# Mutating an antibody Fv against a bacterial (2Fe-2S) ferredoxin domain-containing protein

Target sequence: MGLGQARRHVLLCTHGDCAPREDAEAAWKQLKRRLRELGLAESGGVLRTRVDCLRICREGPVMVVYPDGVWYRNASGDNLERIIQEHLIGGRAVDELRFAEHPLPPGDG

Starting Fv: VH: EVQLQQSGAELVKPGASVKLSCTASGFTFTRYNMHWVKQRPEQGLEWIGRIYPRNGTTRYDPKFQGKATITADTSSNSAYLQVSSLTSEDTAVYYCARGHRSHNRLGYWGQGTSVTVSS VL: DIQMTQTTSSLSASLGDRVTISCRASQDIVDFLNWYQQKPDGTVKLLIYYAERLASGVPSRFSGSGSGTDYSLTISNLEQEDVATYFCQQSFITPATFGGGTKLEIK

Predicted starting complex, target first:
Amino acid sequence: MGLGQARRHVLLCTHGDCAPREDAEAAWKQLKRRLRELGLAESGGVLRTRVDCLRICREGPVMVVYPDGVWYRNASGDNLERIIQEHLIGGRAVDELRFAEHPLPPGDG
Amino acid sequence: EVQLQQSGAELVKPGASVKLSCTASGFTFTRYNMHWVKQRPEQGLEWIGRIYPRNGTTRYDPKFQGKATITADTSSNSAYLQVSSLTSEDTAVYYCARGHRSHNRLGYWGQGTSVTVSS
Amino acid sequence: DIQMTQTTSSLSASLGDRVTISCRASQDIVDFLNWYQQKPDGTVKLLIYYAERLASGVPSRFSGSGSGTDYSLTISNLEQEDVATYFCQQSFITPATFGGGTKLEIK
């Protein structure tokens, strides 16, 4: 997928301080597999990145969705599926799981 | 150590309601989902639903929607299951369990409460 | 809903045997598969989570394997205390569904 086609960028923290490593790894596997199955990863405009630290290391796995700047706690299993369906597909943040919202400033163009 | 102590056996009449309790100790009650599971001898285990005690958010299997009500009281570290409009199909052992923070893995189980619906 | 199927409802084996219990999901559950042991007295405990990980305090003779839709629980060197009913459960999405159970007996 080319960068010009990306509509959302999902960052998932897999560092052990954020959640037990096994939980973070399970969430990453889930995210990767589900985005592919739903057609979001290749032509569907969702770029995914696994990161070691997002500097918010509690109540993980922590996931942030840009450009919206929505930060999620406990992003695995049923919760992560809700984020995929409601936010990444449906365009609506999952309020119960959101703990912060910090959109990046708009670009020049 | 994590412990879940359930209320005692119930003998109830059809059409009535019953409210079962599950008192938790050995962990921070508000940080884990509390689940309820039904077991009839011939039907195996059925997941009823869960509650997140921090904010009271519930999720149910649709077939128990309207039949079962799950609540929690953070002051007593207790979760409750109310089953309404009882019929013979509600005769079962009901378990409470502590779940994972973000999905439905049931790490610790109570001892079970037997409910018998009888005329 | 995701259906969980354990085709073997009961299994009889001898002490020291190696037994394998199968579980199939109606769709990919991304290794969100748990195994529970229910003793004859009704006591239930978690044995395996994430398909292969051993829960705390569970003897190493228990192991889990599988992926996608097909999973299994293996008990090596069977002991008398292993007499129980074994349930699989998917924890991938709500409602969290269980397999029908496999009752293990020692002959």
């Amino acid at each position: 997928m080319g960068l010009g086609q990306a509509r959302r960028h999902v960052l998932l923290c897999t560092h052990g301080d954020c959640a037990p490593r096994e939980d973070a790894e399970a969430a990453w596997k889930q995210l990767k597999r589900r985005l592919r199955e739903l057609g979001l990863a290749e032509s569907g405009g969702v770029l995914r990145t696994r990161v070691d630290c997002l500097r918010i290391c509690r109540e993980g796995p922590v996931m942030v969705v840009y450009p919206d700047g929505v930060w999620y706690r406990n992003a695995s299993g049923d919760n992560l599926e809700r984020i995929i369906q409601e936010h990444l597909i449906g365009g609506r943040a999952v309020d119960e799981l959101r703990f912060a919202e910090h959109p990046l400033p708009p670009g020049d163009g | 150590e994590v412990q879940l102590q359930q209320s005692g056996a119930e003998l109830v009449k059809p059409g009535a309601s019953v409210k079962l309790s599950c008192t938790a100790s050995g962990f921070t009650f508000t940080r884990y989902n509390m689940h309820w599971v039904k077991q009839r001898p011939e039907q195996g285990l059925e997941w009823i639903g869960r509650i997140y005690p921090r904010n009271g958010t519930t999720r149910y299997d649709p077939k128990f929607q309207g039949k079962a009500t799950i609540t929690a009281d953070t002051s007593s570290n207790s979760a409750y299951l109310q089953v309404s409009s009882l019929t013979s199909e509600d005769t079962a052992v009901y378990y409470c369990a502590r779940g994972h923070r973000s999905h439905n893995r049931l790490g610790y189980w109570g001892q079970g409460t037997s409910v018998t619906v009888s005329s | 809903d995701i259906q969980m199927t354990q085709t073997t409802s009961s299994l009889s084996a001898s002490l020291g045997d190696r037994v394998t219990i199968s579980c199939r999901a109606s769709q990919d559950i991304v290794d969100f598969l748990n195994w529970y042991q229910q003793k004859p007295d009704g006591t239930v405990k978690l044995l395996i989570y994430y398909a292969e990980r051993l829960a705390s305090g569970v003897p190493s003779r228990f192991s889990g394997s599988g992926s996608g839709t097909d999973y299994s629980l293996t008990i090596s060197n069977l002991e008398q205390e292993d007499v129980a009913t074994y349930f699989c459960q998917q924890s991938f999405i709500t409602p969290a569904t269980f397999g029908g159970g496999t009752k293990l007996e020692i002959k």

The site on this ferredoxin domain-containing protein spanned a helix carrying E22, D23, K29 and R33, and a neighbouring stretch around D78. The light chain lay along the helix, while H:R50 and H:R59 formed salt bridges with D78.

H: and L: mark heavy- and light-chain residues, numbered sequentially along each chain; target residues have no prefix. All structures and binding effects were computed, and none was measured. Each mutant was built on and compared with the baseline, the best design up to that point.

## Mutant 1

H:H103N with L:F92L was predicted to boost binding. The smaller L:L92 gave up contact with R34 but kept its packing against Q30 and its backbone hydrogen bond to D78. H:N103 made no lasting contact, yet its neighbours did: H:R101 gained a salt bridge to E59, and H:N104 a hydrogen bond to D78. CDR-H3 may have settled more favorably. Both mutations entered the baseline.

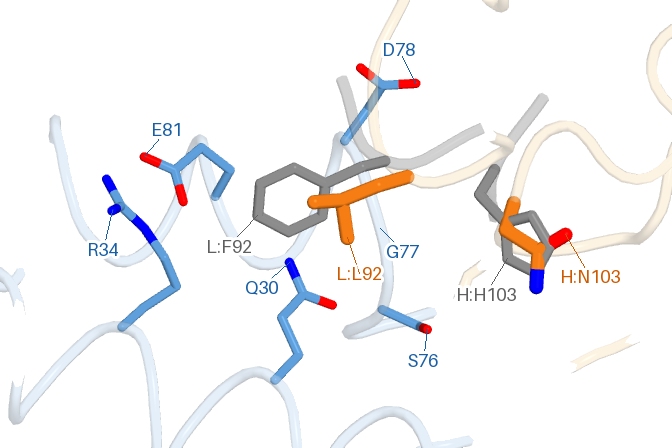
L:F92L and H:H103N near Q30, R34 and D78, with old side chains gray, new ones orange and target residues blue. Each close-up shows one of several predicted models, with close polar atoms joined by dashes; the text goes by what most predictions agree on, which may be fewer bonds.

## Mutant 2

H:N33Y with H:H100R scored below the baseline. The arginine turned a hydrogen bond with D23 into a salt bridge and reached P20, while the tyrosine only grazed N79. L:F32 lost its contact with Q30, but these changes did not clearly explain the decline.

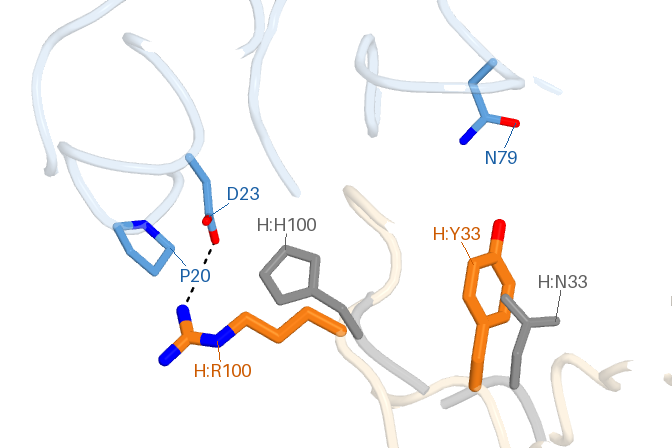
H:H100R and H:N33Y beside P20, D23 and N79.

## Mutant 3

Together, H:Y52L, H:S102T, H:R105L and L:V30L were predicted to diminish binding sharply. The complex could not be modelled reliably. The three heavy-chain residues had made only glancing contacts, whereas L:V30 had nestled against K29, Q30 and R33, where leucine might fit poorly.

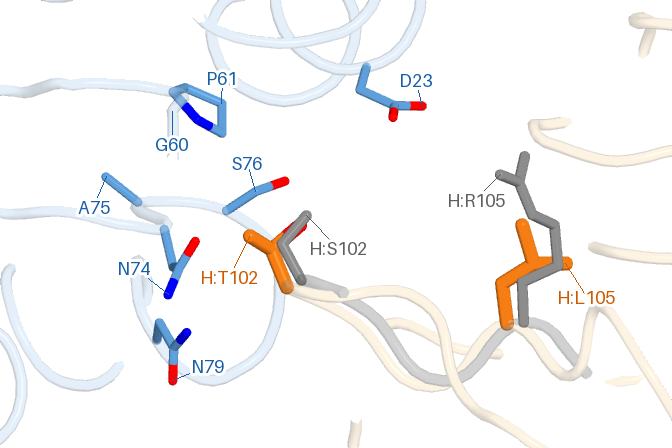
H:S102T and H:R105L near D23, P61 and S76.

## Mutant 4

The mutant carrying H:N33Y and H:N55R was expected to be a weaker binder. Neither asparagine had engaged the target consistently. H:Y33 now brushed N79 and E96, H:R55 rested against E96, and H:T57 hydrogen-bonded to it. These added contacts left the drop unexplained.

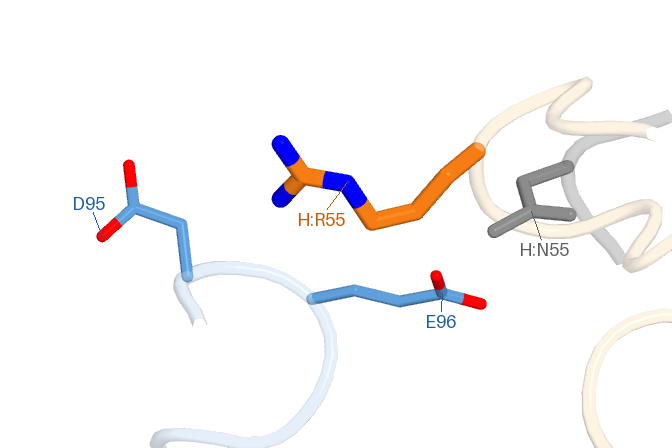
H:N55R beside D95 and E96.

## Mutant 5

H:R101K, L:D31K, L:L92S and L:I93V scored far below the baseline, with no dependable binding geometry. L:D31 had paired with K29, so lysine there would set two positive charges together. The smaller CDR-L3 side chains may also have weakened packing at Q30 and D78.

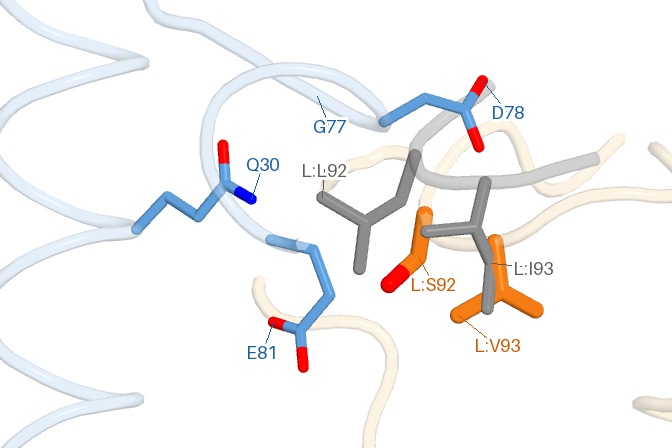
L:L92S and L:I93V laid onto the baseline's pose, near Q30, D78 and E81.

## Mutant 6

The combination of L:V30F, L:D31Y, L:L92M and L:T94I was predicted to be severely damaging. Its placement on the target was uncertain. Plausibly, two aromatic rings crowded the helix while removing the charge that had complemented K29, though the CDR-L3 changes beside D78 could also have contributed.

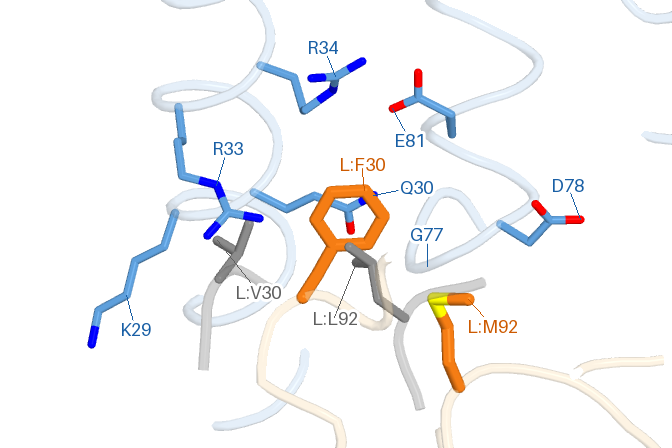
L:V30F and L:L92M near K29, Q30, R33 and D78.

## Mutant 7

H:Y52N, H:N55S, L:D31N and L:Y49V were predicted to diminish binding. Neutral L:N31 lost the salt bridge to K29, and the short valine at framework position L:49 lost both the hydrogen bond and the packing with E22. The new heavy-chain residues merely skimmed E96, apparently too little to compensate.

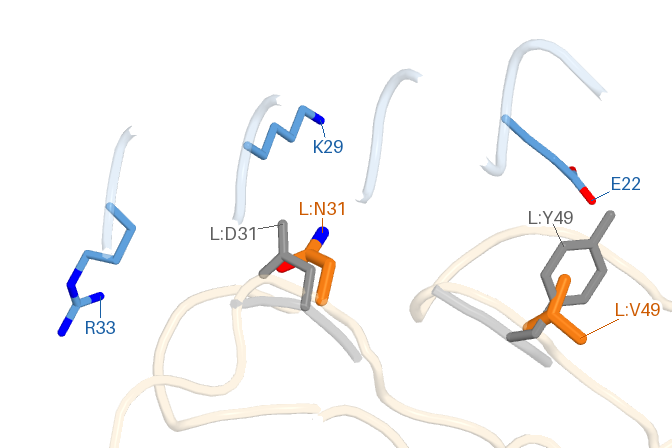
L:Y49V and L:D31N with E22, K29 and R33.

## Mutant 8

With H:R54Y, H:R105K, L:Y49D and L:L92I, the Fv was expected to be a much weaker binder. No trustworthy complex emerged. One likely liability was the aspartate, which put a negative charge where L:Y49 had hydrogen-bonded to acidic E22.

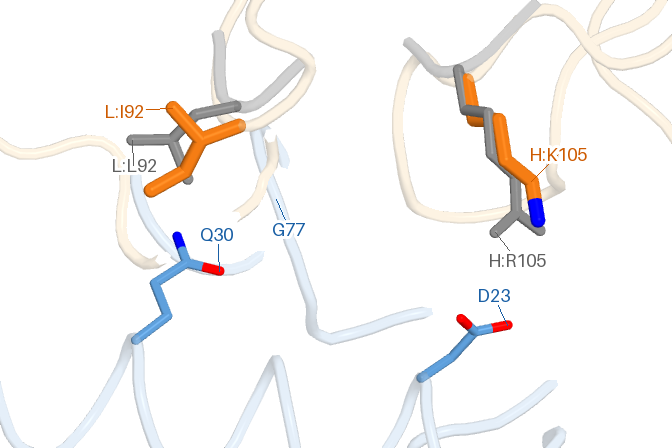
L:L92I and H:R105K near D23, Q30 and G77.

## Mutant 9

L:V30W with L:I93R scored far below the baseline and could not be positioned with confidence. Valine had fitted against the helix, and isoleucine against D78. Both replacements were much larger, suggesting crowding at one or both sites.

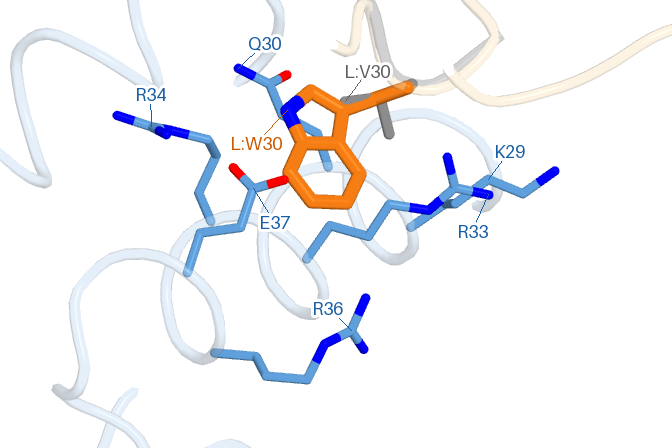
L:V30W laid onto the baseline's pose, near K29, Q30 and R33.

## Mutant 10

H:N33Y, H:Y52D, H:N55R and H:R101K were predicted to be advantageous. H:Y33 and H:R50 gained hydrogen bonds to N79, as did H:T57 to E96. H:R55 took over the E59 salt bridge from position H:101, despite lying against positively charged R73, and H:K101 settled against N74. H:H100 lost its hydrogen bond to D23.

Mutant 4 had carried two of these mutations, so adding H:Y52D and H:R101K made the difference. H:D52 had no stable target contact, but may have helped orient H:R55, while the lysine may have freed E59. All four entered the baseline.

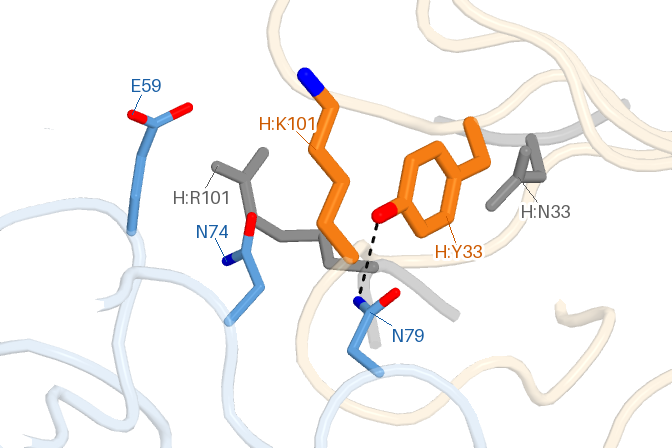
H:R101K and H:N33Y beside E59, N74 and N79.

## Mutant 11

H:H100R with L:I93L was predicted to be tolerated, scoring about level with the baseline. The arginine reached P20 and paired with D23, but H:N103 lost its hold on D23 and H:R105 its salt bridge to E22, suggesting an even trade. Leucine kept the contact with E81 and added D78. Neither mutation was retained.

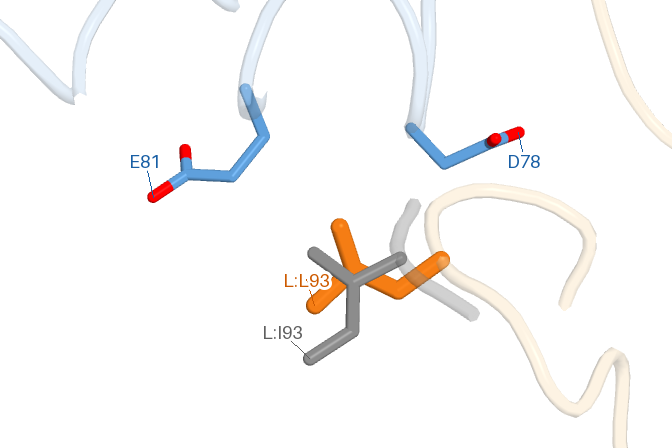
L:I93L beside D78 and E81.

## Mutant 12

H:R54L with H:R55K was predicted to diminish binding. H:R54 had only grazed E59, so the likelier cause was at H:55. There, lysine hydrogen-bonded to the E96 backbone instead of contacting E59 and R73. Keeping the positive charge did not preserve arginine's interactions.

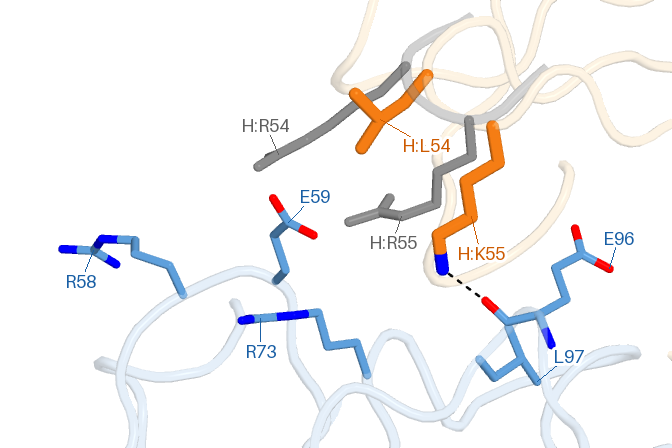
H:R55K and H:R54L near E59, R73 and E96.

## Mutant 13

The pair H:Y33R and L:I93V scored below the baseline. Both positions kept their partners, N79 and E81 respectively. However, H:R50 lost N79, and H:R55 lost E59 and R73. Another arginine in this already basic region may have displaced its neighbours.

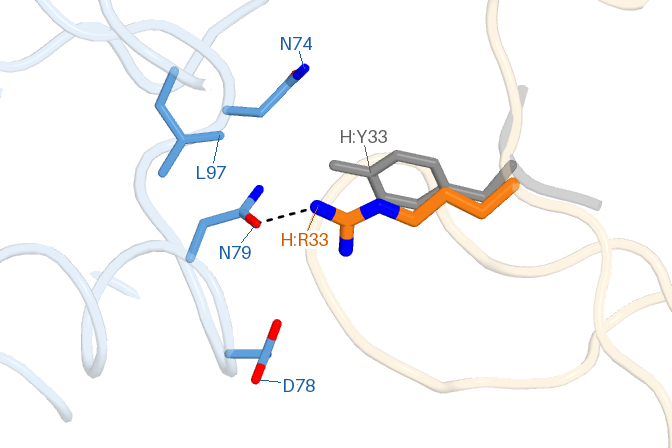
H:Y33R near N74, D78 and N79.

## Mutant 14

H:Y33L, H:N103Y, L:V30W and L:R53F were predicted to be highly damaging, and the binding mode was unresolved. Leucine could not replace tyrosine's hydrogen bond to N79, nor phenylalanine the salt bridge to E22. Large rings also replaced compact residues beside D23 and K29. Any of these changes could have contributed.

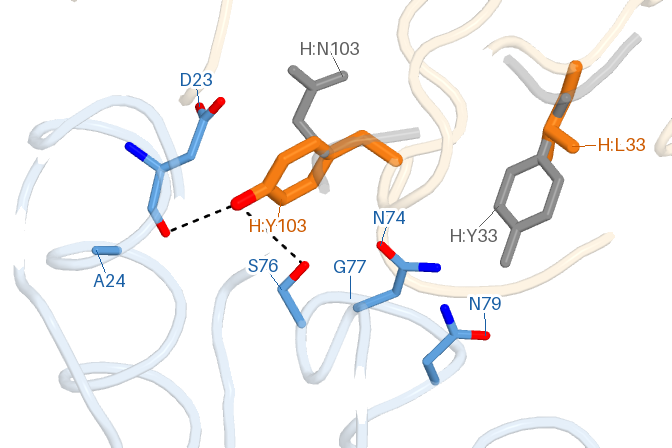
H:N103Y and H:Y33L near D23, S76 and N79.

## Mutant 15

An Fv with L:D31N, L:F32S, L:Y49V and L:L92I was expected to be a far weaker binder, and gave no reliable complex. It repeated mutant 7's light-chain mutations and also removed the ring that had covered A26, Q30 and G77, probably stripping away too much contact with the helix.

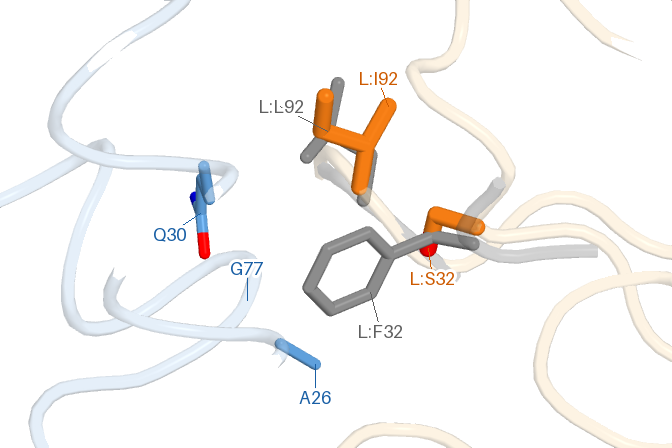
L:L92I and L:F32S laid onto the baseline's pose, near A26, Q30 and G77.

## Mutant 16

L:D31W with L:Y49R was predicted to diminish binding greatly. Arginine formed a salt bridge with E22 in place of tyrosine's hydrogen bond, but tryptophan could only lean against K29. L:V30 also lost K29, and L:F32 lost G77. Disruption of CDR-L1 may have outweighed the new charge pair.

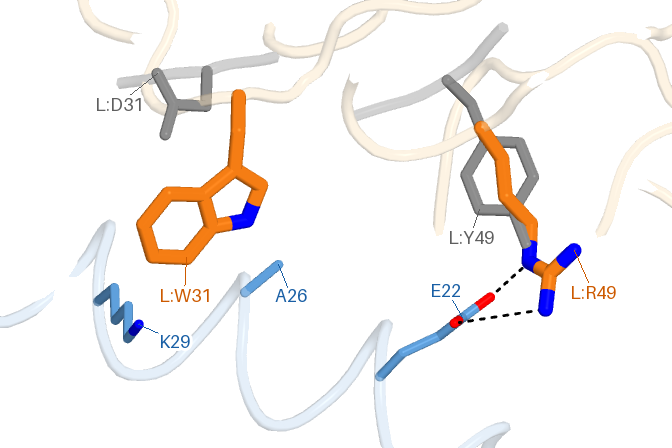
L:Y49R and L:D31W with E22, A26 and K29.

## Mutant 17

H:R54K with L:I29V scored about the same as the baseline and was not retained. Lysine brushed E59 as arginine had, and neither residue at L:29 made lasting target contact, consistent with conservative changes outside the main interface.

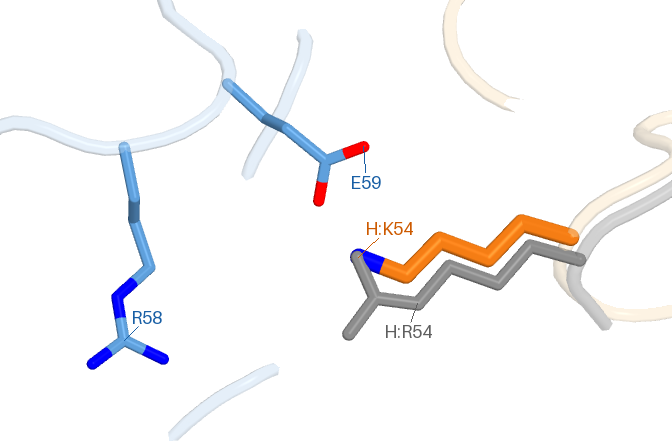
H:R54K beside R58 and E59.

## Final design

Mutant 10 was the best overall and scored far above the starting Fv. It carried H:N33Y, H:Y52D, H:N55R, H:R101K, H:H103N and L:F92L.

Final Fv: VH: EVQLQQSGAELVKPGASVKLSCTASGFTFTRYYMHWVKQRPEQGLEWIGRIDPRRGTTRYDPKFQGKATITADTSSNSAYLQVSSLTSEDTAVYYCARGHKSNNRLGYWGQGTSVTVSS VL: DIQMTQTTSSLSASLGDRVTISCRASQDIVDFLNWYQQKPDGTVKLLIYYAERLASGVPSRFSGSGSGTDYSLTISNLEQEDVATYFCQQSLITPATFGGGTKLEIK

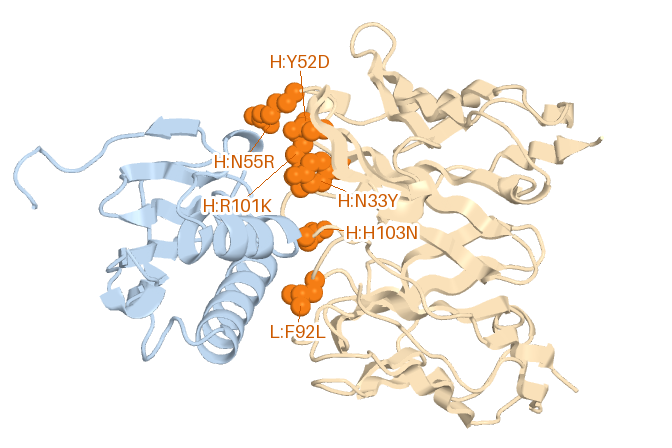
The final complex, with the target pale blue, the binder pale orange and side chains that differ from the start as orange spheres.

## What this target wants

Along the helix, the predictions favored matched charges and close packing: compact L:V30, acidic L:D31 opposite K29, aromatic L:F32 over A26 and Q30, and a hydrogen-bonding ring, L:Y49, at E22. The acidic E22 and D23 patch also drew on L:Y50, polar H:S102 and H:N103, and basic L:R53 and H:R105.

Across the neighbouring loops, the favored design surrounded D78 with H:R50, H:R59, H:N104 and the L:L92 backbone. Tyrosine at H:33 for N79 and arginine at H:55 for E59 were favored only alongside H:D52 and H:K101.

The predictions argued against enlarging L:V30, removing the negative charge at L:31 or replacing L:Y49. Every mutant that did so scored lower, although none of these mutations was tested alone. They also gave little support to adding a salt bridge at the expense of existing contacts.